The target is a carrier domain-containing protein from a Flavobacteriales bacterium; the sequence used here may be just one domain of it.

Target sequence: MGIHSNKILIQTEIMTKEDFFNQVEELLELEGELETNADTSIEDILEIDSLGHITLISLIKDSFGVEIKAEDFSQFDTLEDIVSKIGEANFA

Starting binder, an 85-residue minibinder: MEEEGGGLRLRVRRMEREGDNWIVDIEISNRRDTWIMIMFVDLSKPPRPRVKVEYSESLLSAVNTDQVRMLRRFLRRIVADVEAR

Computed backbone of the complex, before any changes:
């Protein structure tokens, strides 16, 4: 048996950017507080939910298998910067 | 304060007040590991408390999104408790 090393099972549904933004909005409870899209400020998100970075790190790991460290958040201005860090190829 | 569910146990070990600031030690455990999270709550600029946490990277590697949601809710309960005091 030569093939047994499929270490990562890819989800049958690839998440769109819009799906990702909707997940961020839902998990961080931003409805009615912020419009959640590519231009949404990371600083504004964290002002509403100062613990939001731990949720985002976990979501990104679970959804894309990408590790983002808490220290990386100083480099992000908007949600689009996070998308770029994840890699555009990982989105539908 | 203590909560258990989803494979995690969450417990406040200690709370200390310094002026308008609180320092809270939270024990987070599952069947295999125990972590300490330190939460800093700054109440000096109402109406919104400002919260920061320190934790080991190994915690976030070990927990899933549902467990993080539970953890975040627990932290919010602590903040509400210290605001009420």
């Amino acid at each position: 048996m030569g093939i047994h090393s499929n270490k990562i099972l890819i989800q049958t549904e690839i998440m769109t950017k819009e799906d990702f933004f909707n997940q961020v909005e839902e998990l961080l409870e931003l409805e009615g507080e912020l419009e959640t899209n590519a231009d949404t400020s990371i600083e504004d998100i964290l002002e509403i939910d100062s613990l939001g970075h731990i949720t985002l790190i976990s979501l990104i790991k679970d959804s894309f298998g990408v590790e983002i460290k808490a220290e990386d958040f100083s480099q992000f201005d908007t949600l689009e910067d996070i998308v770029s860090k994840i890699g555009e190829a990982n989105f539908a | 304060m203590e909560e258990e569910g989803g494979g995690l146990r969450l417990r406040v070990r200690r709370m200390e007040r310094e002026g308008d600031n609180w320092i809270v030690d939270i024990e987070i455990s599952n069947r295999r590991d125990t972590w300490i999270m330190i939460m800093f709550v700054d109440l000096s600029k109402p109406p919104r408390p400002r919260v920061k946490v320190e934790y080991s990277e190994s915690l976030l590697s070990a927990v899933n999104t549902d467990q993080v949601r539970m953890l975040r809710r627990f932290l919010r309960r602590i903040v509400a408790d210290v605001e009420a005091r």

The site combines a hydrophobic helical surface (target Leu27, Leu28, Ile54 and Ile57, beside Thr55 and Ser58) with a loop carrying target Asp49, Ser50 and Leu51. Charged target residues, including Glu29, Lys61 and Asp62, lie around it. All structures and outcomes here are model predictions, with no experiment behind them.

Each step is compared with the reference, meaning the best design so far. Residues belong to the binder unless marked as the target's.

## Step 1: positions 68 and 72

With tryptophan in place of Val68 and leucine in place of Arg72, the modelled interface deteriorates. Both sit on the binder's second helix. Val68 rests against target Ile54, Thr55 and Ser58, while Arg72 forms a salt bridge with target Asp49 and a hydrogen bond to the backbone of target Leu27. The variant cannot be placed reliably, so added bulk, lost charge or both could be responsible.

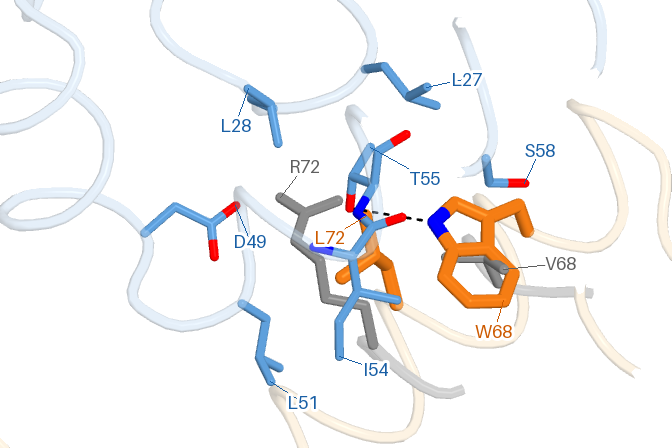
Tryptophan in place of Val68 and leucine in place of Arg72 near target Leu27, Asp49 and Ile54, with old side chains gray, new ones orange and target residues blue. Only one of the repeated predictions is pictured each time, with dashes for its possible hydrogen bonds; the text counts only contacts that most of the models share.

## Step 2: position 69

Glutamate in place of Arg69 is predicted to be neutral. On the second helix, arginine only grazes target Leu27, whereas glutamate packs against it. Contacts elsewhere shift from target Leu51 toward Ile54, with no net benefit.

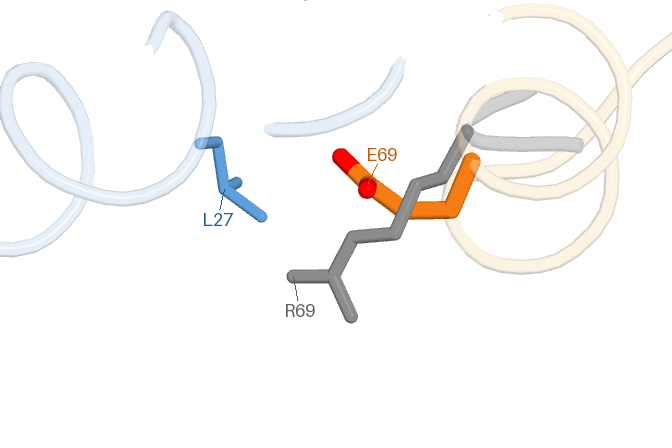
Glutamate in place of Arg69, beside target Leu27.

## Step 3: position 6

Putting glutamate in place of Gly6 leaves predicted binding about the same. Neither residue in this loop makes lasting contact with the target, which probably explains the indifference.

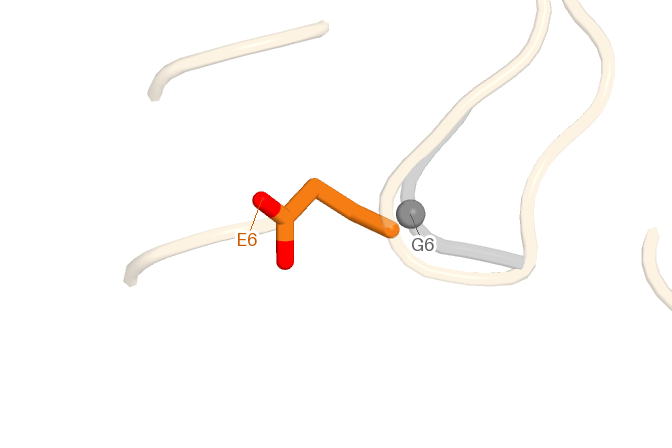
Glutamate in place of Gly6, with no target residue close enough to show.

## Step 4: position 51

With alanine in place of Val51, the modelled interface holds level. This strand residue stops packing against target Leu51 but keeps its backbone hydrogen bond to target Ser50, which needs no particular side chain. Arg76 also loses its salt bridge to target Asp49, at no evident cost.

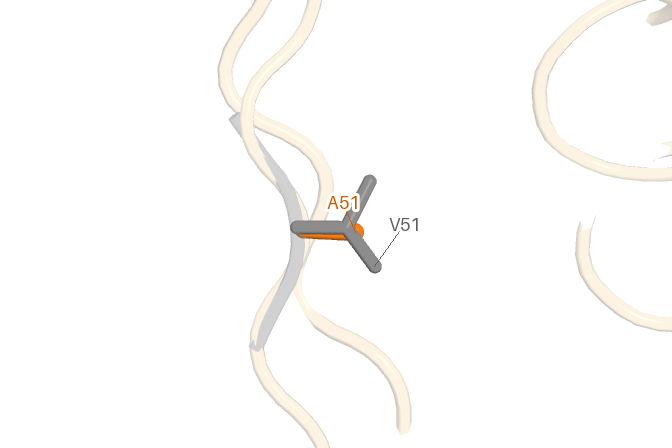
Alanine in place of Val51, with no target residue near enough to draw.

## Step 5: position 65

Tyrosine in place of Thr65 makes no appreciable predicted difference. Threonine, on the second helix, hydrogen-bonds to target Ser58 and Asp62 and touches target Leu27. Tyrosine gives up the hydrogen bonds and lies against all three, plus target Leu59. Broader packing seems to compensate for the lost polar contacts.

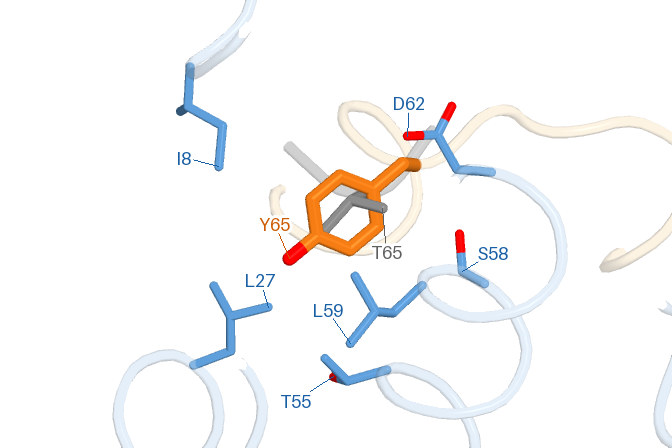
Tyrosine in place of Thr65, among target Leu27, Ser58, Leu59 and Asp62.

## Step 6: position 53

The design with alanine in place of Val53 is predicted to bind better, and becomes the reference. Valine on this strand packs against target Leu51; alanine merely brushes that residue and target Ser50. Meanwhile Leu59 and Val63 gain contact with target Ile54, and Leu60 with target His53, although backbone hydrogen bonds from Leu60 and Val63 to target Lys61 go. The smaller side chain may let the binder settle more snugly onto the target's helix.

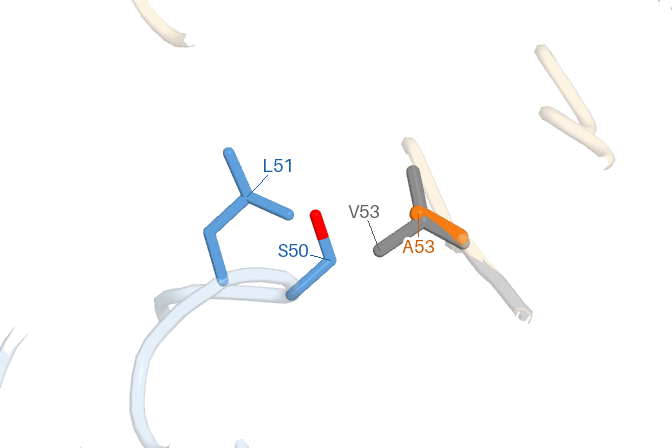
Alanine in place of Val53, near target Ser50 and Leu51.

## Step 7: position 72

Tryptophan in place of Arg72 is predicted to be strongly deleterious. In the reference, arginine pairs with target Asp49 and hydrogen-bonds to target Thr55 and the backbone of target Leu27 and Leu28. The variant has no dependable docking position. A rigid, uncharged ring presumably cannot serve this cluster of oxygen atoms.

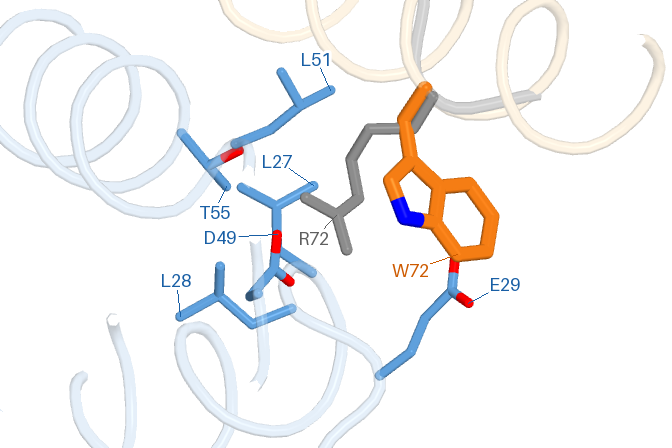
Tryptophan in place of Arg72, with target Leu27, Leu28, Asp49 and Thr55.

## Step 8: position 37

Valine in place of Met37 gives a design predicted to bind more weakly. Methionine reaches from a strand to just touch target Leu51, and the shorter valine makes no consistent contact. So faint a contact does not fully explain the result.

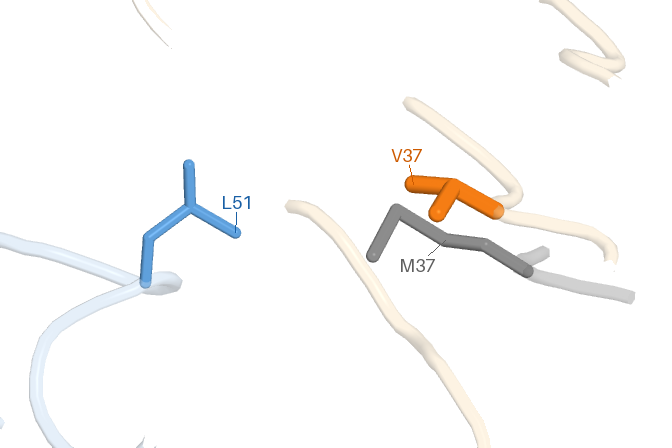
Valine in place of Met37, near target Leu51.

## Step 9: position 61

The modelled interface improves with glutamine in place of Ser61, and the substitution joins Ala53 in the reference. Serine, on the first helix, hydrogen-bonds through its backbone to target Lys61. Glutamine instead bonds to the backbone of target Ile68. Its longer side chain probably reaches a loop that serine cannot.

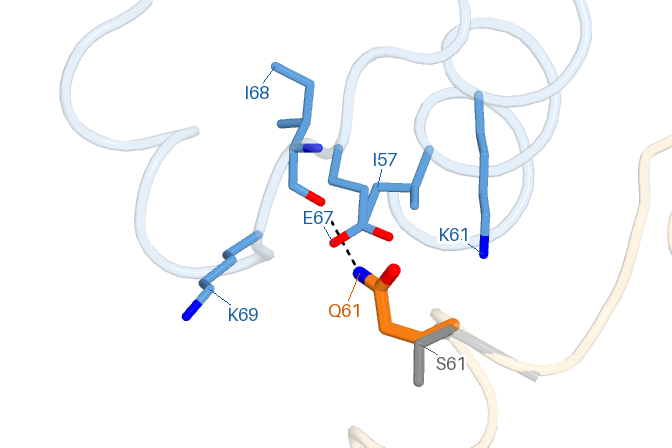
Glutamine in place of Ser61, with target Lys61, Glu67 and Ile68.

## Step 10: position 72

With histidine in place of Arg72, predicted binding is far weaker. The binder docks differently, with histidine against target Ile54, Thr55 and Ser58 and hydrogen-bonded to the serine. Arginine's salt bridge and its bonds to the target backbone are gone, probably because histidine is shorter and mostly uncharged.

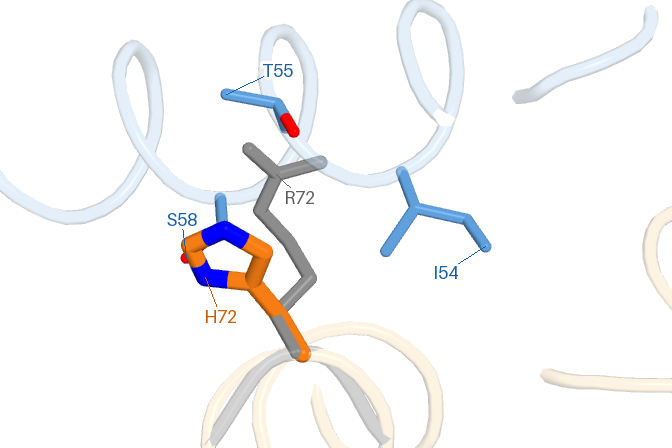
Histidine in place of Arg72, beside target Ile54, Thr55 and Ser58.

## Step 11: position 68

Serine in place of Val68 makes the modelled interface deteriorate sharply. Valine covers target Ile54 and Thr55, but serine touches only the isoleucine. Leu59 and Leu60 also lose packing on that target helix. A small polar group seems a poor substitute for valine's close hydrophobic fit.

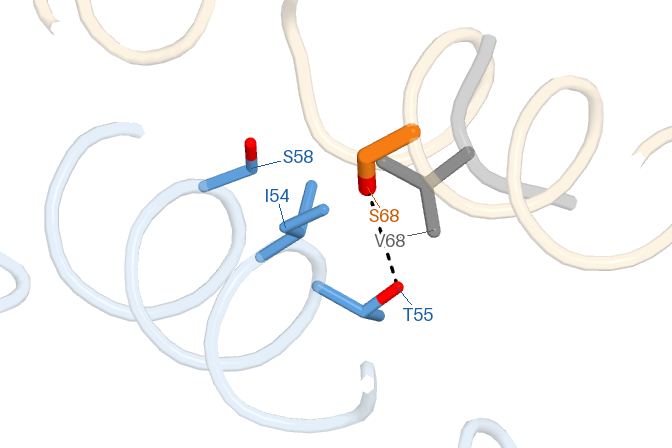
Serine in place of Val68, with target Ile54, Thr55 and Ser58.

## Step 12: position 65

Methionine in place of Thr65 is predicted to be neutral. Like tyrosine, it exchanges threonine's hydrogen bonds for packing across target Leu27, Ser58, Leu59 and Asp62. This position appears to accept either way of meeting the surface.

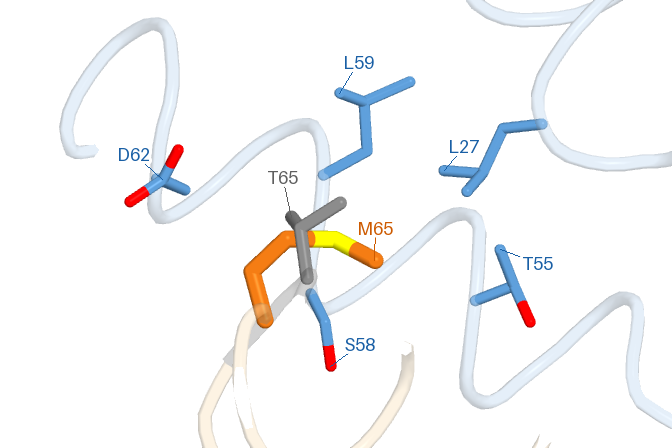
Methionine in place of Thr65, among target Leu27, Ser58, Leu59 and Asp62.

## Step 13: positions 59 and 76

Combining methionine in place of Leu59 with tryptophan in place of Arg76 is predicted to be highly deleterious. On the first helix, position 59 loses contact with target Ile54. On the second, position 76 trades a salt bridge with target Glu29 for packing on target Leu51. Gln61 also loses its bond to target Ile68. Either substitution could account for the drop.

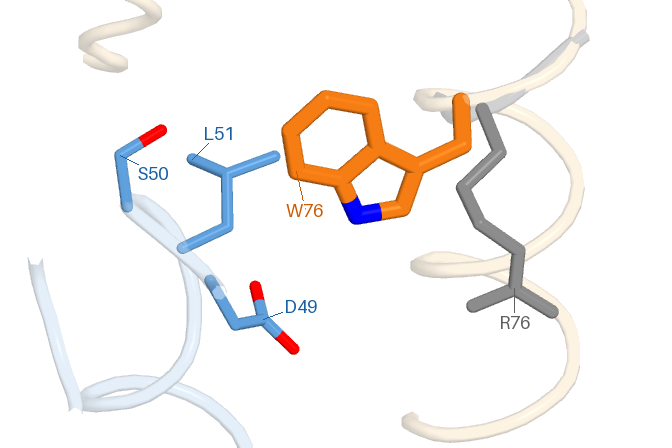
Tryptophan in place of Arg76, near target Asp49, Ser50 and Leu51.

## Step 14: position 72

A binder with isoleucine in place of Arg72 is predicted to bind much worse. Isoleucine packs on target Leu51 but can make none of arginine's side-chain polar contacts, and Leu59 and Leu60 lose packing on target Ile54 and His53. New polar contacts elsewhere, including Arg50 with target Glu47, do not make up the difference.

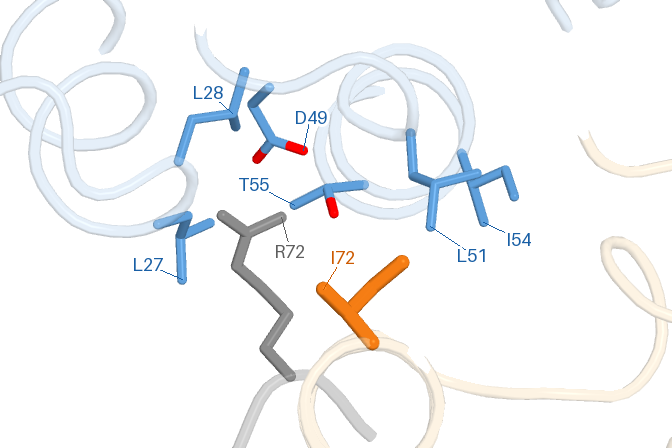
Isoleucine in place of Arg72, with target Asp49, Leu51 and Thr55.

## Step 15: positions 64 and 69

With glutamine in place of Asn64 and glutamate in place of Arg69, the modelled interface deteriorates markedly. Loop position 64 skims target Ser58 and Asp62 both before and after, and position 69 stays against target Leu27, so the contacts offer no explanation. Glutamate near acidic target Glu26 could be unfavorable, but it was neutral in step 2 on an earlier reference, and neither substitution can be singled out.

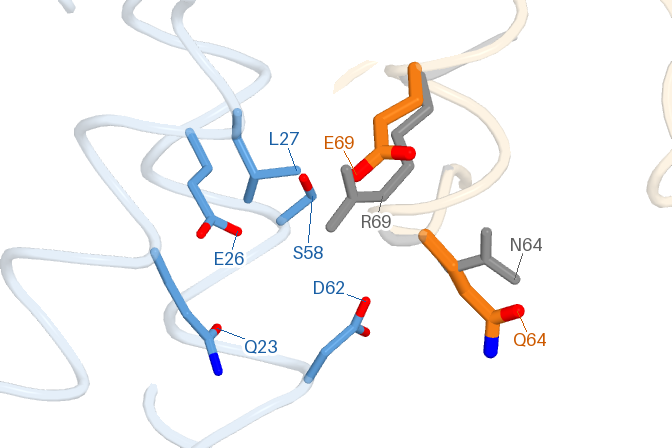
Glutamine in place of Asn64 and glutamate in place of Arg69, near target Glu26, Leu27, Ser58 and Asp62.

## Step 16: positions 52 and 72

Tyrosine in place of Lys52, together with lysine in place of Arg72, is predicted to weaken binding greatly. Strand position 52 hardly meets target Ser50 with either side chain. Lys72 keeps the salt bridge to target Asp49 but loses the hydrogen bonds to target Leu27, Leu28 and Thr55. This suggests that charge alone cannot replace arginine's broad guanidinium group, though the tyrosine may contribute too.

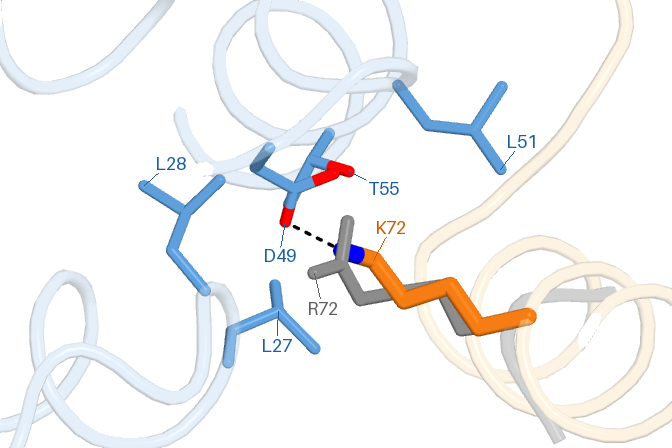
Lysine in place of Arg72, with target Leu27, Leu28, Asp49 and Thr55.

## Step 17: positions 45 and 75

With glycine in place of Lys45 and arginine in place of Leu75, the design is predicted to bind more tightly, and both substitutions enter the reference. Loop position 45 has no stable target contact either way. On the second helix, Arg75 preserves leucine's packing on target Leu51 while adding a salt bridge to target Asp49 and a hydrogen bond to target Ser50. Glu57 and Leu60 also gain contact with target Ala70. Arginine's hydrocarbon stem and charged tip suit this mixed loop, but the pair's effects are not separated.

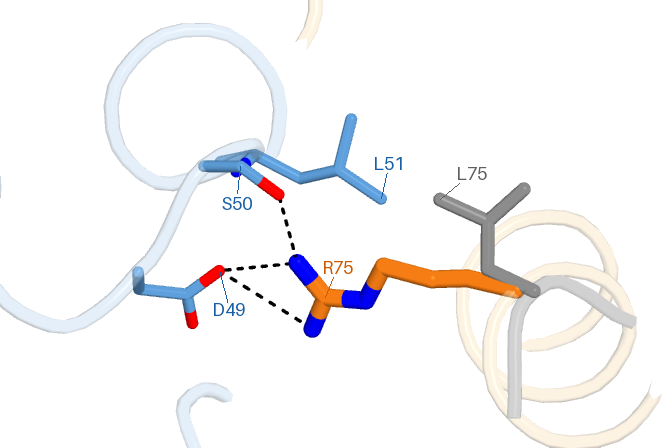
Arginine in place of Leu75, beside target Asp49, Ser50 and Leu51.

## Step 18: position 75

Lysine in place of Arg75 is predicted to bind worse. It retains the contacts with target Ser50 and Leu51 but loses the salt bridge to target Asp49, and the packing on target Ala70 disappears. Arginine's wider tip apparently engages the aspartate and serine together more readily.

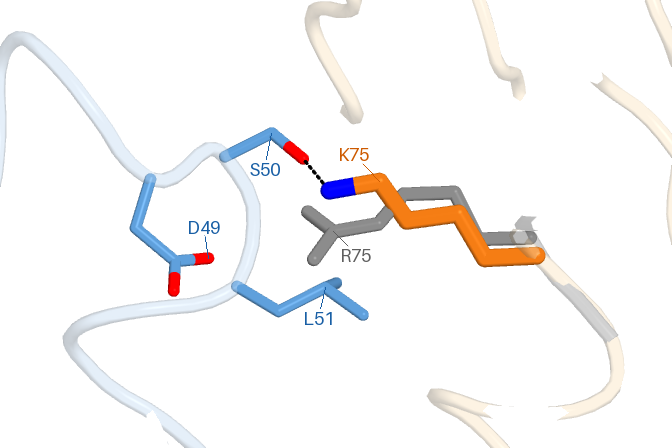
Lysine in place of Arg75, beside target Asp49, Ser50 and Leu51.

## Step 19: position 72

Serine in place of Arg72 is predicted to be severely deleterious. Arginine here pairs with both target Glu29 and Asp49, besides bonding to target Leu27, Leu28 and Thr55. Serine manages only a hydrogen bond to the glutamate, and likely lacks both the reach and the charge for the rest.

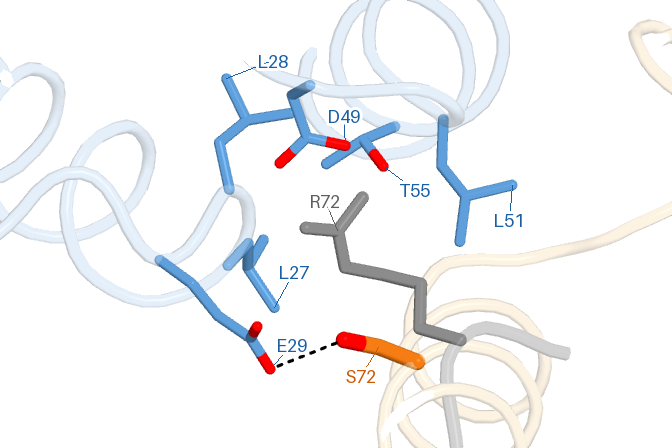
Serine in place of Arg72, with target Leu27, Leu28, Glu29, Asp49 and Thr55.

## The resulting design

The best design is the reference from step 17, carrying Gly45, Ala53, Gln61 and Arg75. It is predicted to bind far better than the start, with a confidently modelled interface.

Final sequence: MEEEGGGLRLRVRRMEREGDNWIVDIEISNRRDTWIMIMFVDLSGPPRPRVKAEYSESLLQAVNTDQVRMLRRFRRRIVADVEAR

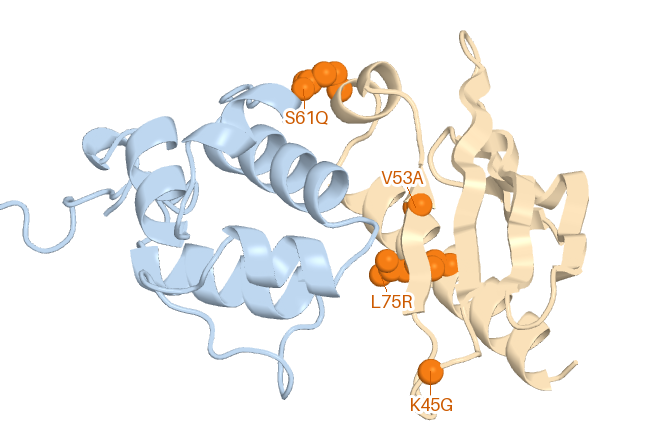
The final complex, with the target pale blue, the binder pale orange and side chains that differ from the start as orange spheres.

## What this target wants

Above all, the predictions favor arginine at position 72, linking target Glu29, Asp49 and Thr55 with the backbone of target Leu27 and Leu28. Every variant lacking it fares worse. They also prefer arginine to lysine at position 75, against target Asp49, Ser50 and Leu51. Arg76, Arg69 and Arg48 meet target Glu29, Glu26 and Glu33 respectively, although their individual worth is not established.

Beside this charged region, the models favor hydrophobic cover for target Ile54, supplied by Val68 with Tyr55, Leu59, Leu60 and Val63. Alanine is preferred to valine at 53, methionine to valine at 37, and glutamine to serine at 61, where it reaches the backbone of target Ile68. Position 65 accepts threonine, tyrosine or methionine, and positions 6 and 51 tolerate the substitutions tried.

The predictions argue chiefly against replacing Arg72 or putting a small polar residue at 68. The paired substitutions at 59 and 76, and at 64 and 69, are also disfavored, with the responsible member of each pair unknown.